# Designing a minibinder against LptA

The target is the lipopolysaccharide transport periplasmic protein LptA, from Alphaproteobacteria.

Target sequence: MRTFLLALFLTCLAAPLAWAQTAIGFGGVAHDASQQIEVTSDSLRVDQTSGNAVFIGDVIIIQGDLRMAAGEVTVIYGTGDTQEVQQVLAMGGVLLTRGDDAAEGEQAEYSVADGTVIMSGNVLVTQGRTTIAGDRLNIDLTTGNGTVEGRVRTILQPDGQ

Starting binder sequence: MRRFRVKSLSVRGKYLLIEFGSREAAERFVEELREEIRENPEEYRGVLIAAIYKEKEGRYFVYLNLVEAFLDKFEFEEE

Folding the sequences together gives this model.
Amino acid sequence: MRTFLLALFLTCLAAPLAWAQTAIGFGGVAHDASQQIEVTSDSLRVDQTSGNAVFIGDVIIIQGDLRMAAGEVTVIYGTGDTQEVQQVLAMGGVLLTRGDDAAEGEQAEYSVADGTVIMSGNVLVTQGRTTIAGDRLNIDLTTGNGTVEGRVRTILQPDGQ
Amino acid sequence: MRRFRVKSLSVRGKYLLIEFGSREAAERFVEELREEIRENPEEYRGVLIAAIYKEKEGRYFVYLNLVEAFLDKFEFEEE
Repeated sequence: MRTFLLALFLTCLAAPLAWAQTAIGFGGVAHDASQQIEVTSDSLRVDQTSGNAVFIGDVIIIQGDLRMAAGEVTVIYGTGDTQEVQQVLAMGGVLLTRGDDAAEGEQAEYSVADGTVIMSGNVLVTQGRTTIAGDRLNIDLTTGNGTVEGRVRTILQPDGQ
Repeated sequence: MRRFRVKSLSVRGKYLLIEFGSREAAERFVEELREEIRENPEEYRGVLIAAIYKEKEGRYFVYLNLVEAFLDKFEFEEE
């Protein structure tokens, strides 16, 4: 009596999802992140204990040649002096501009100490005739350069646009 | 020293609530604030400046965050 148990081995090869990155310029020169930050909005709410401020409605933030527009912005202060800004958290649709460069997404975080901006949610970067779409944008303000990450797509517009 | 006549002045947490007699007076204050910062950039390094205009029930307000550098530059005289 020959009893052969045929064990069927299903080997699933899971291909890793490719994470794409592309370098961009954003102003192309160092930004002086120690400049004053000016904020305008329709209204604000202040947490009197922490001193954190929430700016609401058509929020505009300007620092030198860097401009951020958002639906809502939270400013987080450091410990100690009320003048020290640690973070700026933007949401409700974000447009970041510097010179002729623009980036838009759903939300962004400006880390003042690190000199970085991280934008996420349907990111679109426009530089001249090039549009770069992705999931996440990292900007290093100390160099004026950045990286678009995720499912990166590059769109070149024809001459004469 | 830049001096402004205002209808009222009160503190709201880390913000100063300033009532002006007209929209034009409030806008002039914001312009002079921006000029002060432009003329003296070293005094405002690392500082967030928020001057939020609000018009409410025919009254004209500016919310101004409290910045120590302003203490020597702006004076408000309540009517």

All structures and effects on binding described here come from a prediction model, so they are presumably reasonable guesses rather than measurements.

## 1. L48S

Q: With the starting binder as the reference, what does L48S do in its third strand?

A: The design ranks lower. Leucine nestles against target I37, V39, V75 and V85, whereas serine yields no reliable model of the complex. It is probably too small and polar for this hydrophobic patch.

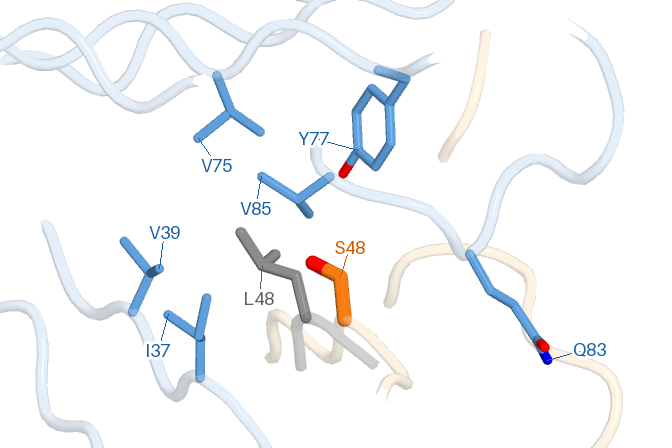
L48S overlaid on the reference pose near target I37, V39, V75 and V85, with the old side chain gray, the new one orange and target residues blue. Throughout, dashed lines are the polar contacts of just the one model drawn; a bond that most other predictions lack is treated as absent in the text.

## 2. G13Q

Q: How does the binder loop edit G13Q fare?

A: It is predicted to be deleterious. Glycine only grazes target Q48, and glutamine leaves the binding mode uncertain. The contacts explain little, though the loop may need glycine's flexibility.

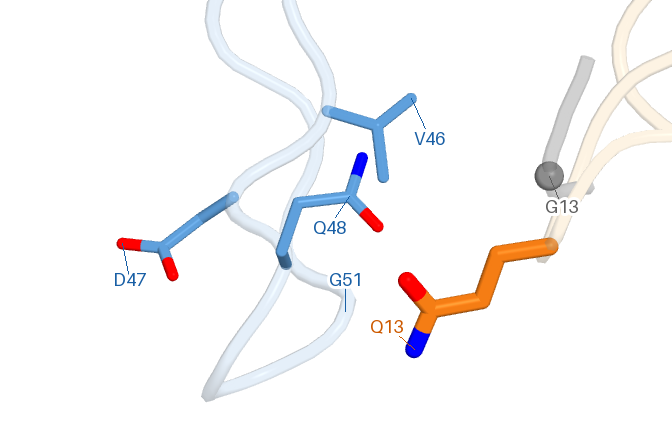
G13Q near target V46, D47, Q48 and G51.

## 3. V30I

Q: What about V30I, in the binder's first helix?

A: The ranking is essentially unchanged. Neither side chain consistently reaches the target, although binder Y15 picks up target F55. V30 stays.

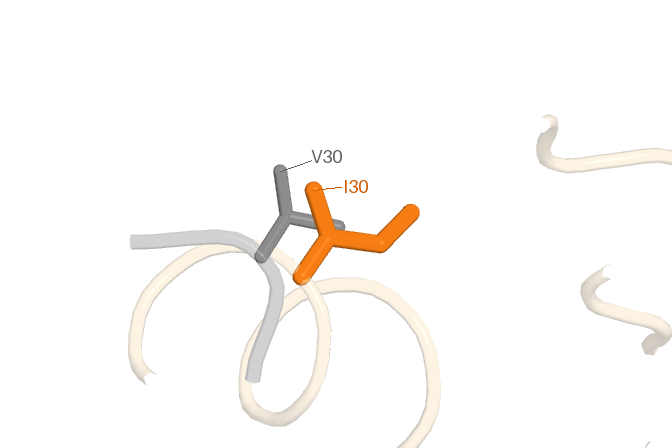
V30I, with no target residue close enough to draw.

## 4. K54L

Q: What follows from K54L in the binder's third strand?

A: It is expected to help, and becomes the reference. Lysine hydrogen-bonds to the backbone of target D42, while leucine rests against target S43. Binder K14 also gains contact with target Y77, and binder Y63 with target L44, so the benefit may be partly indirect.

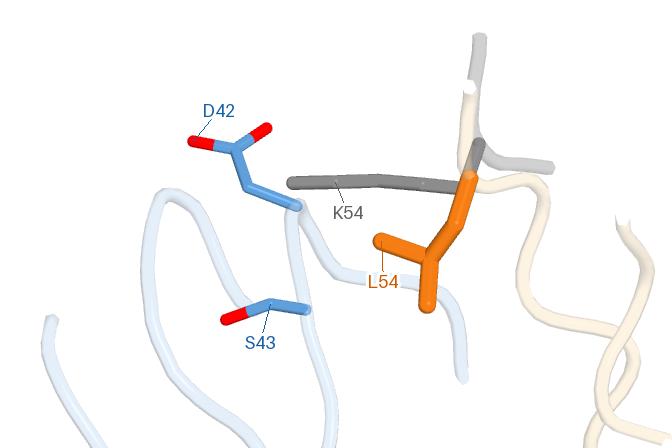
K54L beside target D42 and S43.

## 5. R45V

Q: How does a binder loop respond to R45V?

A: The design ranks far lower. Arginine forms a salt bridge with target D32 and both touches and hydrogen-bonds to target S34. Valine's side chain can make neither polar interaction, which may be why the model cannot place this binder with confidence.

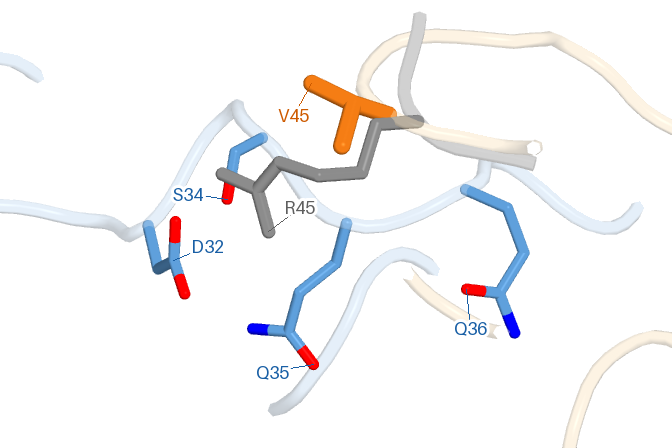
R45V near target D32, S34, Q35 and Q36.

## 6. R45K

Q: And R45K at the same position?

A: It is inferior by the score, though less so than valine. Lysine still touches target S34 but loses the hydrogen bond and the salt bridge to target D32, while binder K14 gains target G51. Charge alone seems insufficient; arginine's reach and guanidinium group probably matter.

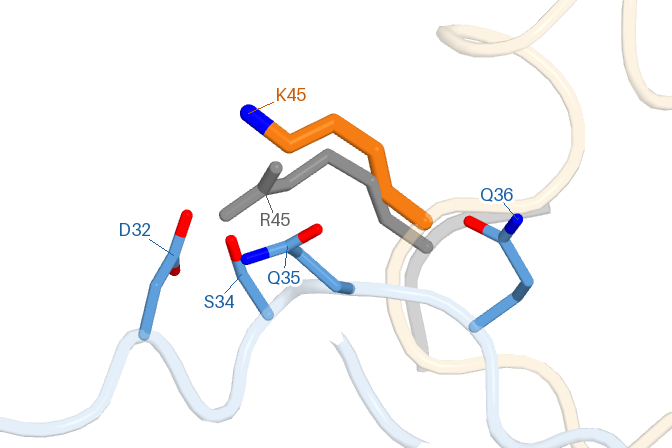
R45K near target D32, S34, Q35 and Q36.

## 7. L48H

Q: What happens with L48H in the binder's third strand?

A: It is predicted to weaken binding greatly. Leucine's fit against target I37, V39, V75 and V85 gives way to an uncertain pose. Together with serine, histidine suggests that this patch rejects polar side chains, small or large.

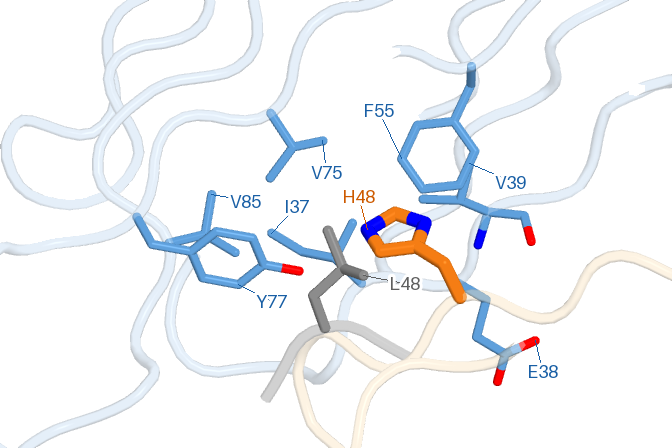
L48H overlaid on the reference pose near target I37, V39, F55, V75 and V85.

## 8. G46M

Q: What does G46M do in the loop before that strand?

A: It is expected to hurt badly. Glycine makes a backbone hydrogen bond with target S34, and methionine gives no dependable complex. A side chain may crowd this close approach or disfavor the backbone shape it requires.

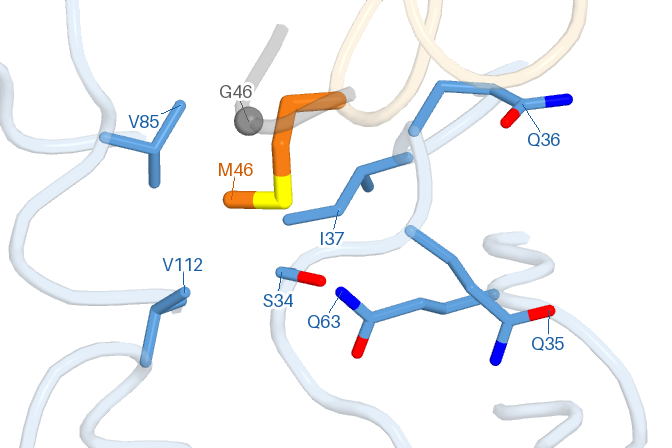
G46M overlaid on the reference pose near target S34, Q35, Q36 and I37.

## 9. I52F

Q: How does I52F compare, back in the binder's third strand?

A: It ranks much lower. Isoleucine lies against target T40, S43 and F55, but phenylalanine leaves the docking unresolved. The ring is plausibly too bulky for this space.

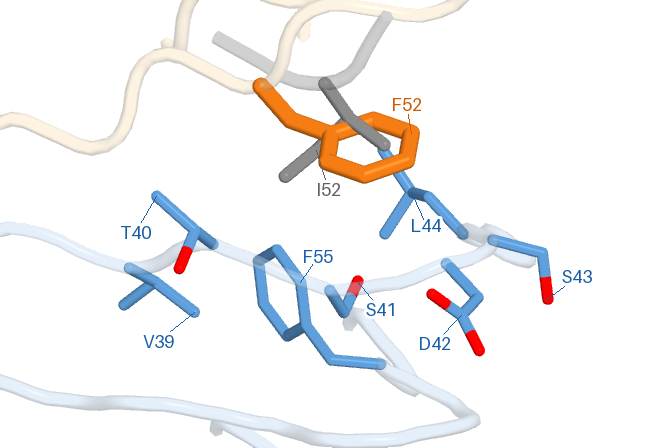
I52F among target T40, S43, L44 and F55.

## 10. F61Y

Q: What is the effect of F61Y in the binder's fourth strand?

A: It is predicted to be neutral, and F61 stays. Neither ring has a lasting contact with the target. Binder K14 gains target G51 and T82, without evident benefit.

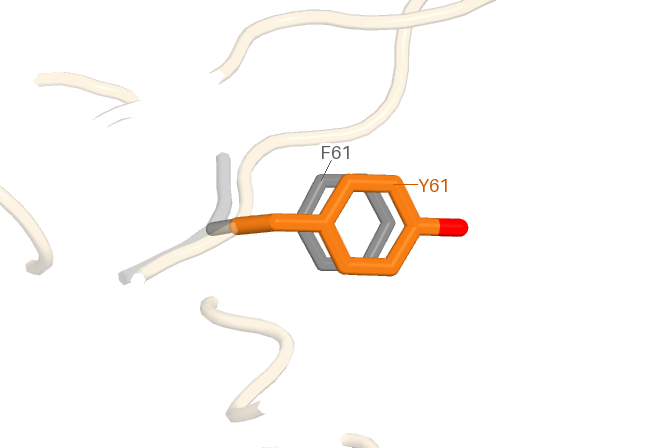
F61Y, with no target residue within drawing range.

## 11. K14G

Q: Where does the binder loop edit K14G rank?

A: Far below the reference. Lysine leans on target Y77 and Q83, and with glycine no trustworthy pose emerges. Lost packing could be responsible, as could a looser loop with glycines side by side.

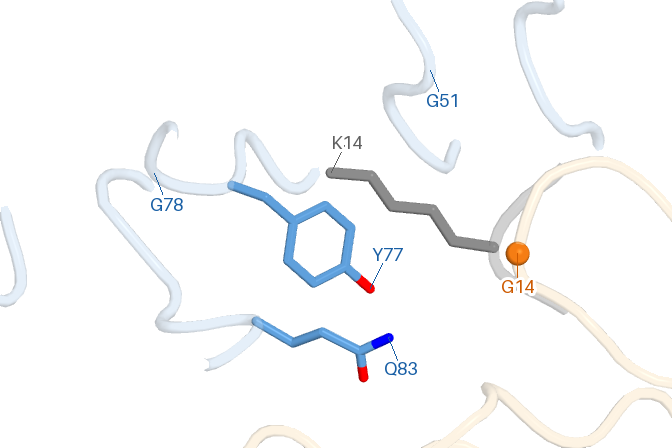
K14G near target G51, Y77, G78 and Q83.

## 12. I52V

Q: What does I52V do in the binder's third strand?

A: It is predicted to weaken binding. Valine keeps target S43 and F55 but trades target T40 for L44. Binder L54 loses target S43, while binder K14 gains target G51. The shorter side chain may fill this space less well in this reference.

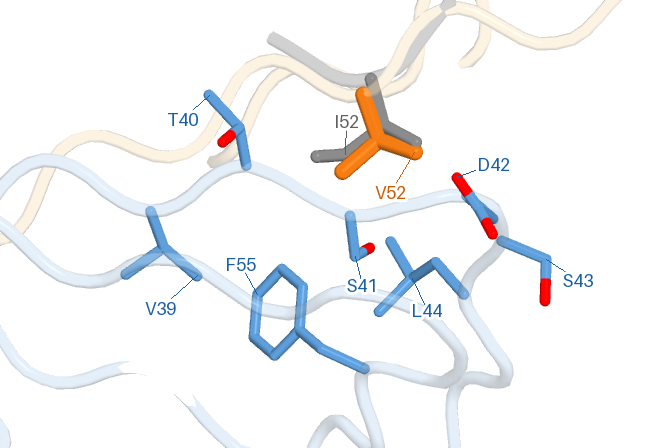
I52V among target T40, S43, L44 and F55.

## 13. L54F

Q: And L54F, further along the strand?

A: The design ranks about level, so L54 stays. Phenylalanine gives up target S43 and merely brushes target D42, while binder K14 gains target G51. Leucine's contact with target S43 therefore seems dispensable.

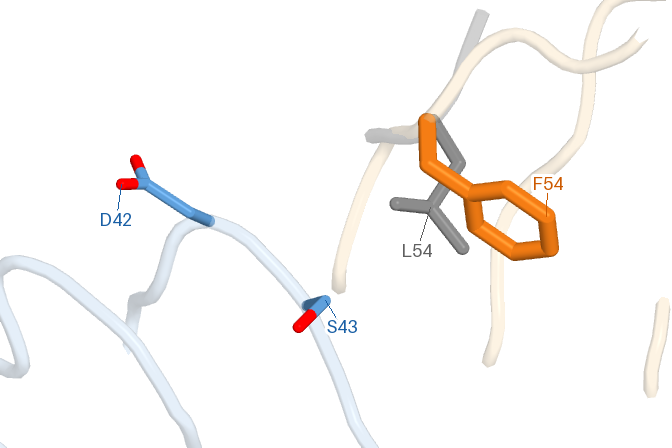
L54F beside target D42 and S43.

## 14. A51R

Q: What comes of A51R in the same binder strand?

A: It is far superior by the score and becomes the reference, carrying K54L along. Alanine hardly reaches target V39. Arginine lies against target T40, and its backbone hydrogen-bonds to the backbones of target V39 and S41, extending the strand pairing.

Binder R34 also gains a salt bridge with target E38, and binder V47 and A50 meet target Q36 and V39, respectively. Binder K14 loses target Y77, and binder Y15 loses target L44 and A53. The binder appears to settle more closely along the target's strand.

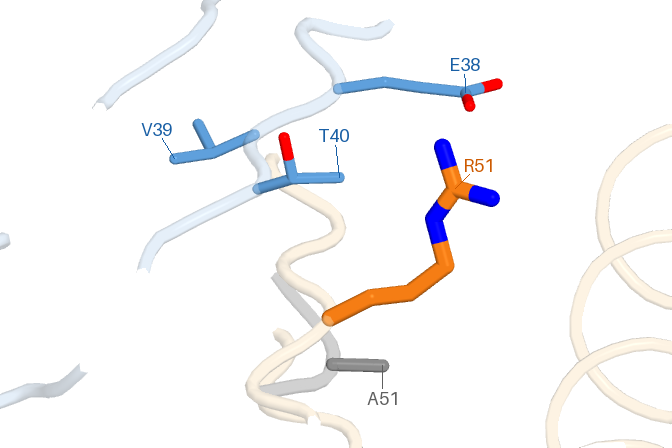
A51R beside target E38, V39 and T40.

## 15. R51N

Q: How does the binder fare with R51N?

A: This edit is predicted to be strongly deleterious. Asparagine keeps the backbone bonds to target V39 and S41 but loses target T40, and a new hydrogen bond from binder K14 to the backbone of target D81 does not compensate. Pairing alone seems insufficient: arginine's length, and perhaps its charge near target E38, may count.

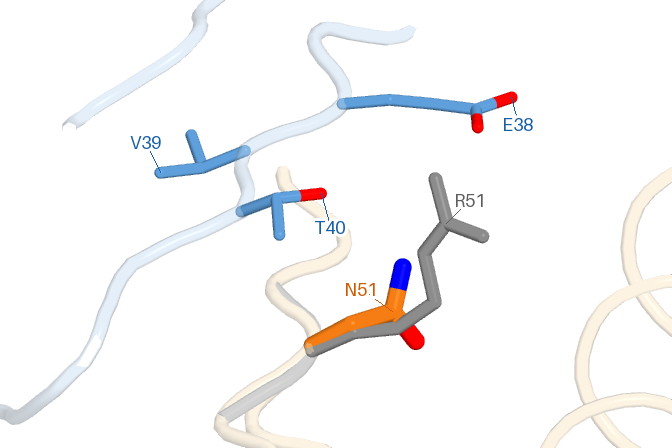
R51N beside target E38, V39 and T40.

## 16. R51G

Q: And with R51G?

A: It ranks far lower. Glycine keeps the backbone bond to target V39 but loses the one to target S41, along with the contact with target T40. This again suggests that a long side chain matters, and glycine may also loosen the strand.

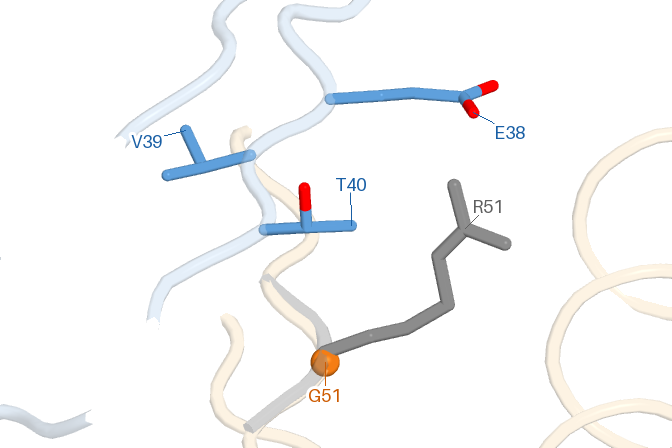
R51G beside target E38, V39 and T40.

## 17. I52V

Q: What does I52V do now that binder R51 is its neighbor?

A: It is predicted to be neutral, and I52 stays. Isoleucine now touches target S43 and L44, while valine keeps only S43. Binder R51 gains a salt bridge with target E38, which may offset that loss. The cost of this edit appears to depend on its surroundings.

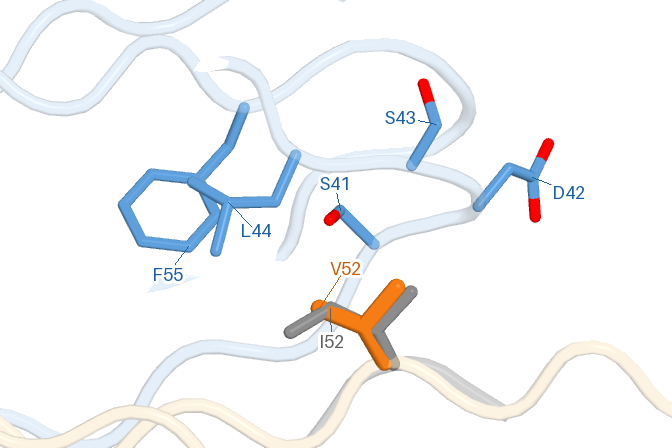
I52V near target S41, D42, S43, L44 and F55.

## What the target wants

The best design combines K54L and A51R. It ranks far above the start, and its interface is predicted with confidence.

Final binder sequence: MRRFRVKSLSVRGKYLLIEFGSREAAERFVEELREEIRENPEEYRGVLIARIYLEKEGRYFVYLNLVEAFLDKFEFEEE

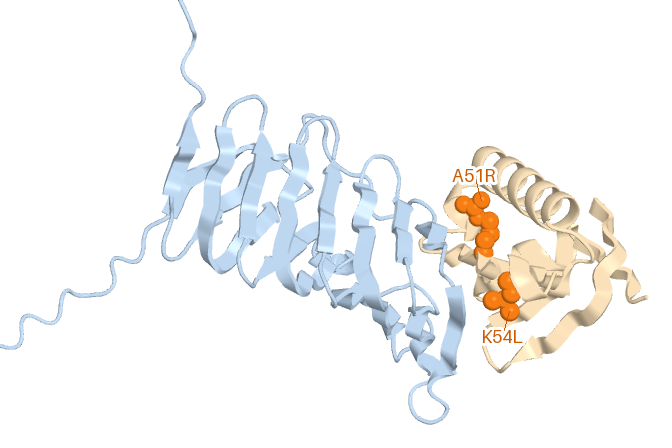
The final complex, with the target pale blue, the binder pale orange and side chains that differ from the start as orange spheres.

The predictions favor a binder that pairs backbone to backbone with the target from S34 to S41, through binder G46, V47, I49 and R51. Beside that pairing, they favor hydrophobic leucine at binder 48, against target V39, F55, V75 and V85, and a long arginine at 51, over target T40. Binder 52 suits isoleucine, or valine once R51 is present, and 54 takes leucine or phenylalanine.

In the binder's loops, they favor glycine at 13 and 46, lysine at 14 and arginine at 45, although R45's salt bridge is absent from the final model. Binder R34 pairs with target E38, and binder Y63 and N65 hydrogen-bond to target Y77 and the Q83 backbone, respectively, but no edit tests these positions.

The predictions argue against polar residues at binder 48, bulk at 13, 46 or 52, and shorter side chains at 14, 45 or 51.